Student: How does a nanobody grip a site that mixes aromatic rings, acidic loops and exposed backbone? The target is a CspA-family cold shock protein from Streptomycetaceae: MPERGVVRFWHDDEGWGVIDSPSAPGGCWAGFAAIEMPGFAKLHEGQQVWVTIGDGPQDGYDYLAERITLDIP

The starting nanobody, numbered sequentially, is: QVQLVESGGGLVQAGGSLRLSCAASGSIRGIGKMGWYRQAPGKERELVAAINVDGEAYYADSVKGRFTISRDNAKNTVYLQMNSLKPEDTAVYYCNFQERLTIGGRVRYDIYWGKGTPVTVSS

Structure prediction before any mutation:
Amino acid sequence: MPERGVVRFWHDDEGWGVIDSPSAPGGCWAGFAAIEMPGFAKLHEGQQVWVTIGDGPQDGYDYLAERITLDIP
Amino acid sequence: QVQLVESGGGLVQAGGSLRLSCAASGSIRGIGKMGWYRQAPGKERELVAAINVDGEAYYADSVKGRFTISRDNAKNTVYLQMNSLKPEDTAVYYCNFQERLTIGGRVRYDIYWGKGTPVTVSS
Repeated sequence: MPERGVVRFWHDDEGWGVIDSPSAPGGCWAGFAAIEMPGFAKLHEGQQVWVTIGDGPQDGYDYLAERITLDIP
Repeated sequence: QVQLVESGGGLVQAGGSLRLSCAASGSIRGIGKMGWYRQAPGKERELVAAINVDGEAYYADSVKGRFTISRDNAKNTVYLQMNSLKPEDTAVYYCNFQERLTIGGRVRYDIYWGKGTPVTVSS
């Protein structure tokens, strides 16, 4: 079930970041492989997205992004 | 374990071309995105191009129209064709693979980097 999220930060040099979303207290680890927007392979701080959240652990986070799409409700 | 091995780097004059290859080997259990990053001297590493299993590609603005990423899924190999090279393309080029796995009904990602292949573009 996709949920609205906001990118907290993105590490351009490593291809991952964290998305804040209500169902992911502490943050949602997000890698570029989860981005399912054609022509996109990175995110930006403050960017609004739709995220499908899965259970971690992933690299020290309790939650991870299974799928990330461009925000258009 | 997955190992990524880059090849095809070298010295080339401005305006020239190079083709980089990155072969993934070992215990590949999932699918994901493969990409090329580069790190110029004194700069942070940056994403250059990425490609998913369906062949959908992303390019950084600085290389769009000059570089082409492609993938041979049967060989687990990604290629970067670099044309019209400029001195500012000088960098170590790294292959990256983010492998998406489903284990026990749970998704996880394993992240792999190659050791890099240097590219020098002389003016």

Tutor: Rings need nonpolar cover, while buried backbone needs hydrogen-bond partners. All structures and binding effects here come from computation, not measurement.

Student: What do the binder edits K33I, Q98F and Y109H do? Lys33 hydrogen-bonds to the target's backbone at Phe32 and Ile35, Gln98 at Gly15, Phe32 and Ala33, and Tyr109 at Ala65 and Glu66.

Tutor: Together they are predicted to be severely harmful. No reliable binding pose emerges, perhaps because so much backbone recognition is disturbed at once.

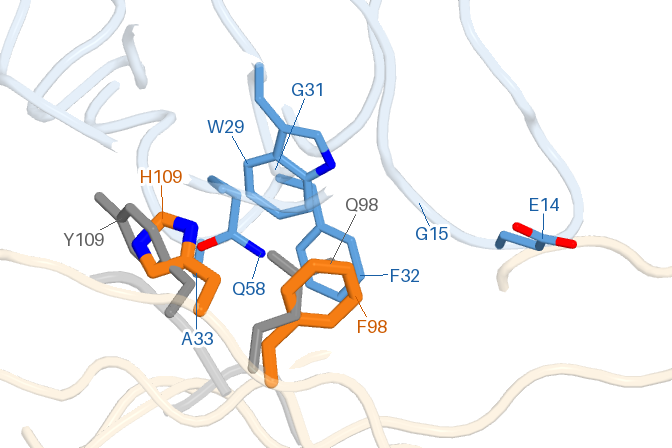
Q98F and Y109H near target Trp29, Phe32 and Ala33, with old side chains gray, new ones orange and target residues blue. Here and below, any dashes link polar atoms that lie close in one sampled model; the text goes by what most predictions agree on, which may be fewer bonds.

Student: And R106F? Arg106, in CDR3, grazes target Asp55 and Gly56.

Tutor: This mutant is predicted to be harmful. Phenylalanine only brushes Asp55, and binder Tyr58 loses target Gly39. A nonpolar ring may suit this acidic loop poorly.

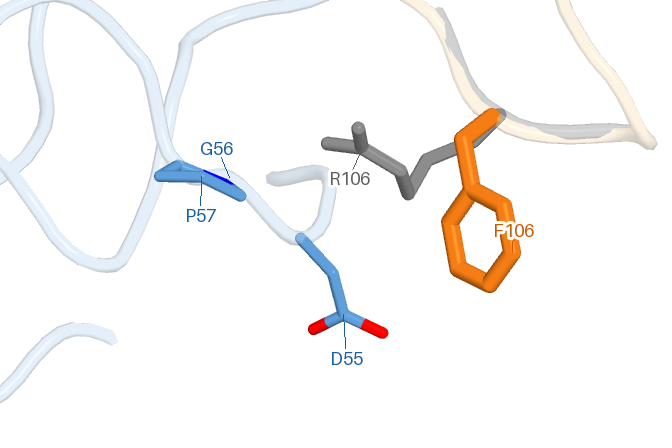
R106F beside target Asp55, Gly56 and Pro57.

Student: What about Q98E, replacing the CDR3 amide that bonds to target Gly15, Phe32 and Ala33?

Tutor: It is predicted to be harmful. Glutamate keeps the Phe32 and Ala33 bonds but loses Gly15, probably because a carboxylate cannot donate hydrogen to a backbone carbonyl.

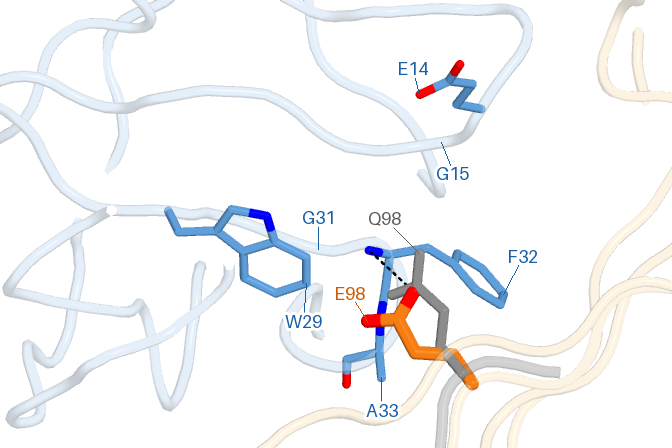
Q98E among target Gly15, Phe32 and Ala33.

Student: Suppose we combine R29S, D54N and V107I. Arg29 and Asp54 have no stable target contacts, while Val107 rests on target Leu64 and Glu66.

Tutor: The combination is predicted to be helpful and becomes the parent sequence. Ser29 and Asn54 stay off the interface, and Ile107 keeps valine's partners, though binder Tyr109 loses its Glu66 bond. Isoleucine may cover Leu64 better, but no single edit can take the credit.

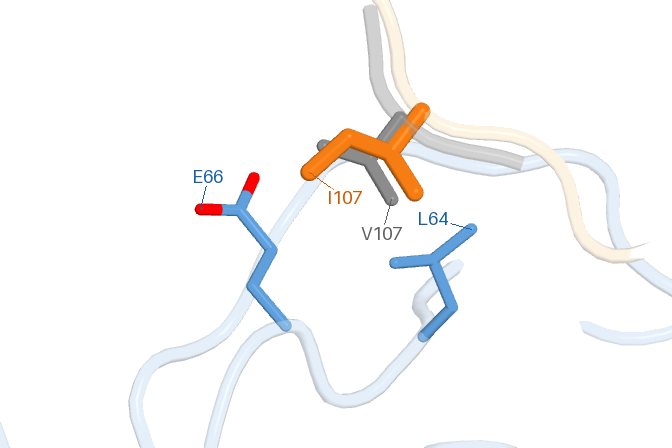
V107I against target Leu64 and Glu66.

Student: Q98N shortens the amide that reaches target Gly15, Phe32 and Ala33. How does it fare?

Tutor: The shortening is predicted to be very harmful. Asparagine still bonds to Phe32 and Ala33 but loses Gly15 and its packing on Gly31, suggesting that reach matters too.

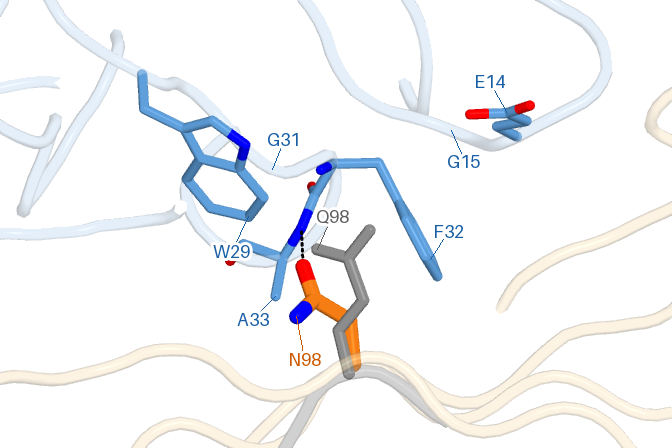
Q98N near target Gly15, Gly31, Phe32 and Ala33.

Student: How about A57G, R106G and I111V? Ala57 skims target Gly39, Arg106 now bonds to the Gly56 and Pro57 backbone, and Ile111 leans on Trp29.

Tutor: This mutant is predicted to be strongly harmful. Positions 106 and 111 lose steady contact, and binder Tyr109 stops packing on Gln58. New CDR2 contacts with target Met37 apparently cannot offset the smaller CDR3 side chains.

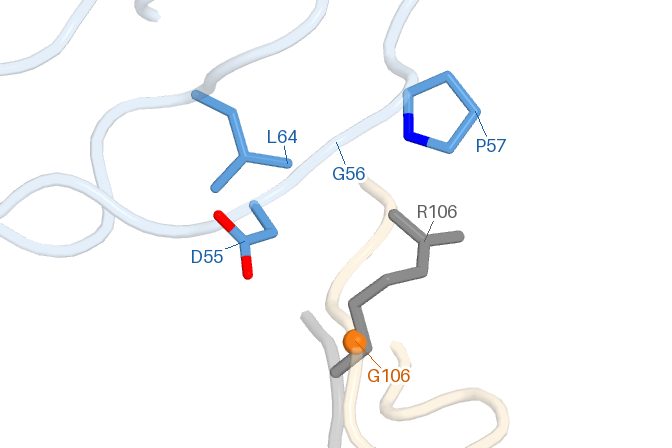
R106G beside target Asp55, Gly56 and Pro57.

Student: And K33L, Q98H and R100K? Lys33 and Gln98 bond to the backbone around target Phe32, and Arg100 to that of Glu66.

Tutor: As a set, they are predicted to be severely harmful. Leu33 and His98 still lie against Phe32 and Ala33, and Lys100 grazes Glu66, but none keeps its hydrogen bonds. Packing alone seems insufficient.

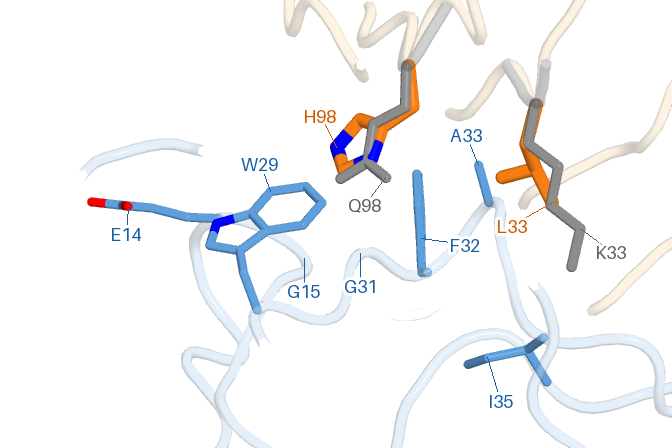
Q98H and K33L around target Gly15, Phe32, Ala33 and Ile35.

Student: What does Q98L do to glutamine's hold on target Gly15, Phe32 and Ala33?

Tutor: That edit is predicted to be highly harmful, leaving no credible pose. Leucine is similar in size but probably strands those backbone groups without partners.

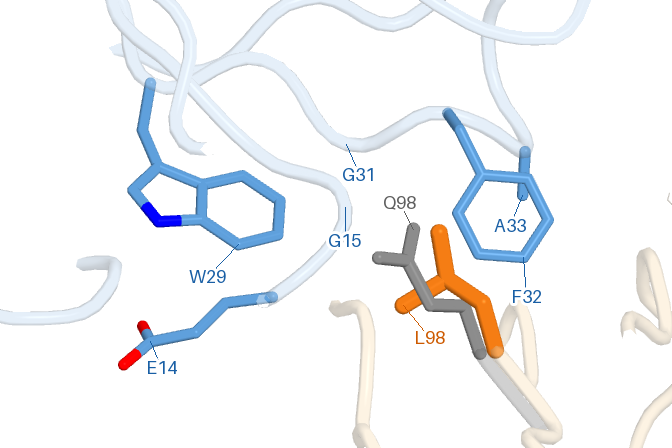
Q98L near target Gly15, Phe32 and Ala33.

Student: Consider E56G, Y58K and Y109D. Glu56 contacts target Pro38, Tyr58 covers Gly39, Phe40 and Ala41, and Tyr109 packs against Trp29, Ala33 and Gln58.

Tutor: These are predicted to be very harmful, and the binding pose becomes uncertain. Trading both rings for charges plausibly disrupts separate packing surfaces.

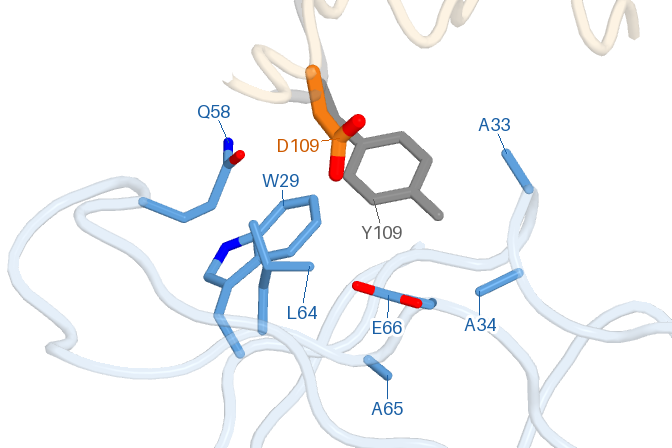
Y109D, laid onto the parent's pose, near target Trp29, Ala33 and Gln58.

Student: What of G35R, R100L and Y109L? Gly35 lies just beside target Phe32, Arg100 bonds to Glu66, and Tyr109 to Ala65.

Tutor: The mutant is predicted to be severely harmful, with no dependable pose. Arginine may crowd Phe32, and leucine side chains cannot hydrogen-bond; either could contribute.

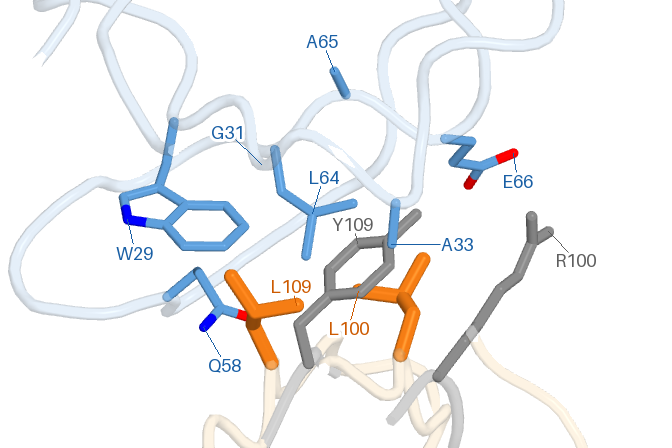
Y109L and R100L, laid onto the parent's pose, near target Trp29, Ala65 and Glu66.

Student: And K33Y, G35R and Y109S? Lys33 bonds to target Phe32 and Ile35, Gly35 brushes Phe32, and Tyr109 sits against Trp29.

Tutor: This group is predicted to be strongly harmful, and no convincing complex forms. It adds bulk near Phe32 and removes it near Trp29, possibly spoiling both fits.

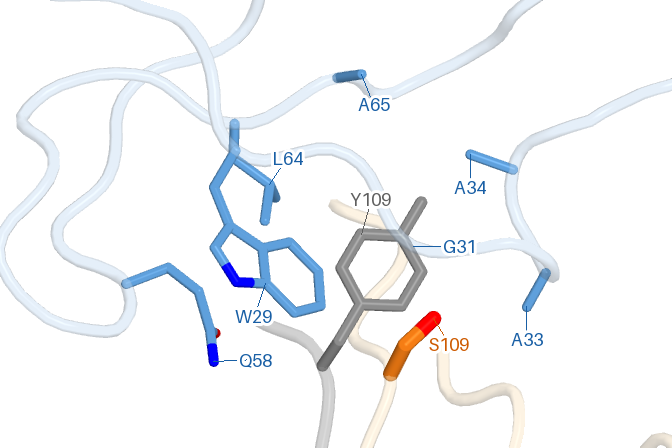
Y109S near target Trp29, Ala33 and Ala65.

Student: Y58M replaces the CDR2 ring covering target Gly39, Phe40 and Ala41. What follows?

Tutor: Methionine is predicted to be harmful there. It touches the same residues, so the contacts leave this unexplained, though a rigid, flat ring may fit the loop better.

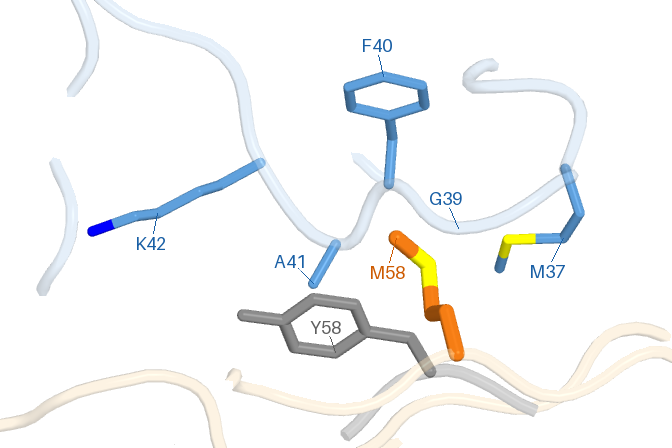
Y58M over target Gly39, Phe40 and Ala41.

Student: What about M34F? Met34, in CDR1, has no lasting target contact.

Tutor: It is predicted to be helpful and joins the parent sequence. Phe34 makes only marginal contact with target Phe32, too little to explain the gain. It might instead brace the nanobody around neighboring Lys33.

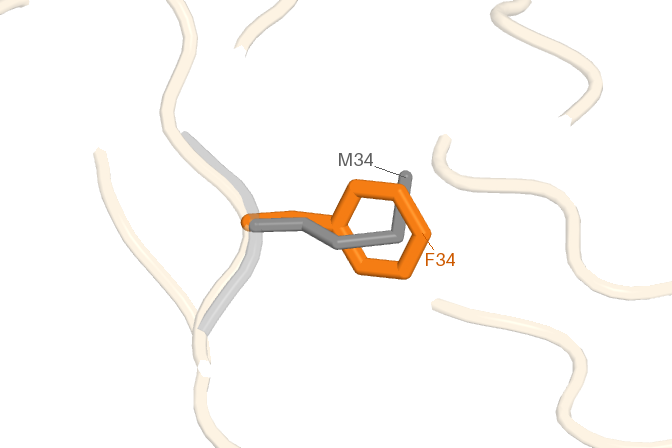
M34F, with no target residue close enough to be drawn.

Student: Now take F34W, N96I and R100D. Phe34 skims target Phe32, Asn96 packs against it, and Arg100 sits near the like-charged Arg67.

Tutor: Jointly they are predicted to be highly harmful, without a trustworthy pose. Aspartate might have suited Arg67, but strain near Phe32 could mask any benefit.

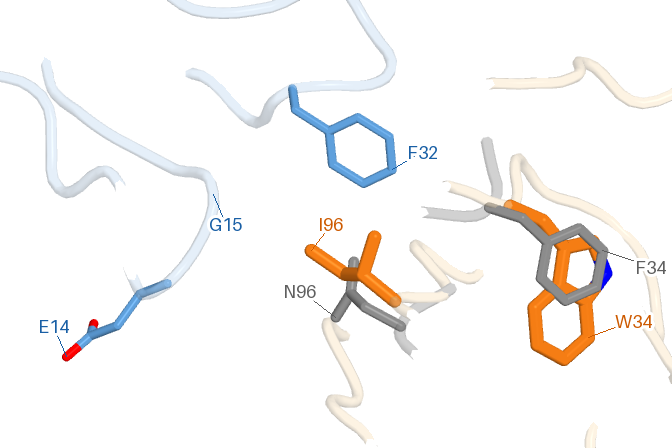
N96I and F34W near target Glu14, Gly15 and Phe32.

Student: What does G35N do, where glycine lightly touches target Phe32?

Tutor: Even alone, it is predicted to be very harmful. Asn35 presses on Phe32, while binder Tyr37 loses that ring and Gln98 loses its Gly15 bond. Glycine apparently leaves the room that Phe32 needs.

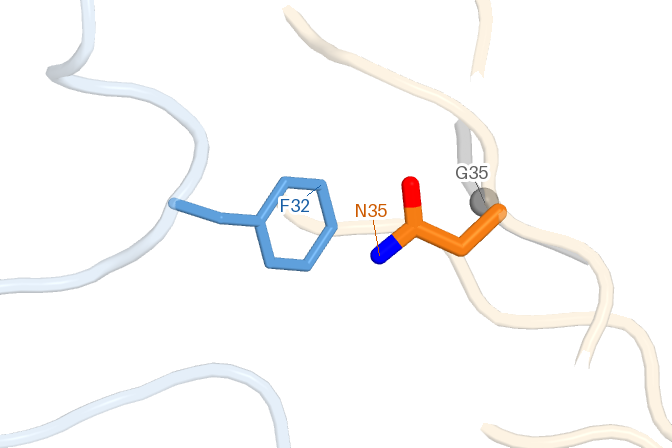
G35N against target Phe32.

Student: How do F34M, R106K and D110P fare? Phe34 grazes target Phe32, Arg106 bonds to the Asp55, Gly56 and Pro57 backbone, and Asp110 has no steady partner.

Tutor: They are predicted to be harmful. Met34 loses contact, Lys106 merely packs on Asp55, and Pro110 brushes Gln58. Despite new bonds elsewhere, binder Ile107 loses Leu64 and Tyr109 loses its Ala65 bond, suggesting a shifted CDR3.

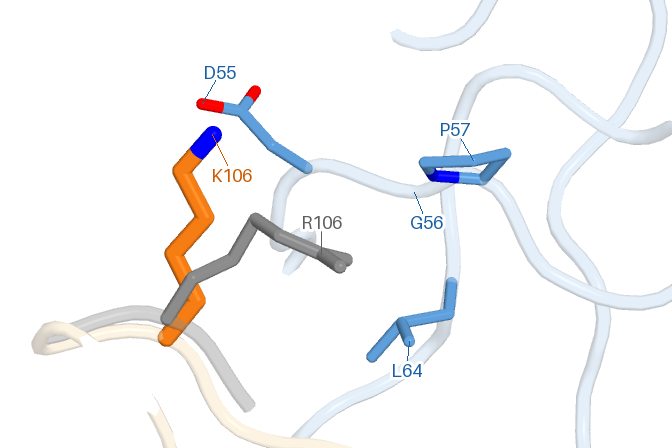
R106K beside target Asp55, Gly56 and Pro57.

Student: And F34A, Y58V and Y109F? Phe34 borders target Phe32, Tyr58 covers Gly39 to Ala41, and Tyr109 bonds to Ala65 and Glu66.

Tutor: The mutant is predicted to be severely harmful, with no well-defined pose. Phe109 lacks the hydroxyl that presumably makes those bonds, but the lost rings at 34 and 58 could matter as much.

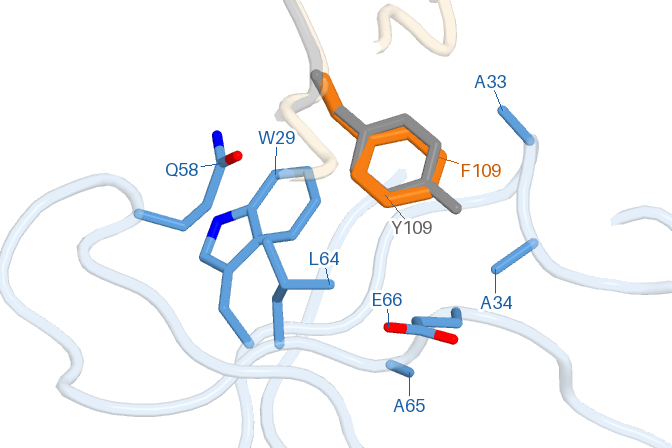
Y109F near target Trp29, Ala65 and Glu66.

Student: Which design comes out best?

Tutor: The one carrying R29S, M34F, D54N and V107I, predicted to bind far better than the start, with a confidently modelled interface: QVQLVESGGGLVQAGGSLRLSCAASGSISGIGKFGWYRQAPGKERELVAAINVNGEAYYADSVKGRFTISRDNAKNTVYLQMNSLKPEDTAVYYCNFQERLTIGGRIRYDIYWGKGTPVTVSS

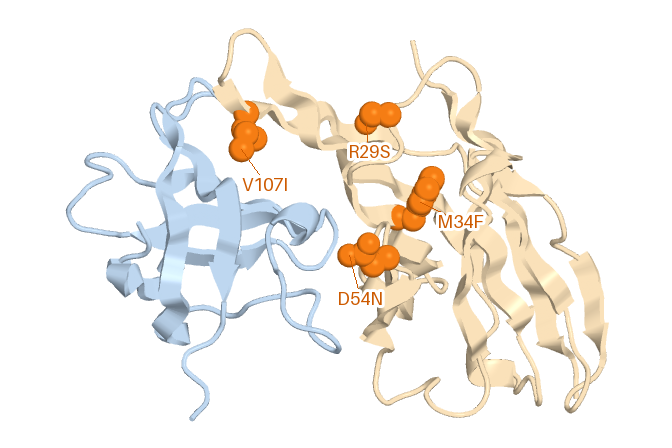
The final complex, target pale blue and binder pale orange, with side chains that differ from the start as orange spheres.

Student: So what does this target want from a binder?

Tutor: The predictions favor precise backbone hydrogen bonding around target Phe32. Binder position 98 wants glutamine's length and amide, while glycine at 35 leaves space for the target's ring, flanked by binder Tyr37 and Asn96. They also favor tyrosine at 58 over target Gly39 to Ala41, arginine at 106 along target Asp55 to Pro57, and phenylalanine at 34, probably as internal support.

Binder Lys33 bonds to target Phe32 and Ile35, Tyr109 combines packing on Trp29 with backbone bonds, and Ile107 and Ile111 cover Leu64 and Trp29. These look worth keeping, though they change only alongside other edits. The predictions argue against crowding Phe32, shrinking side chains that pack on the target, and replacing backbone-bonding groups with nonpolar ones.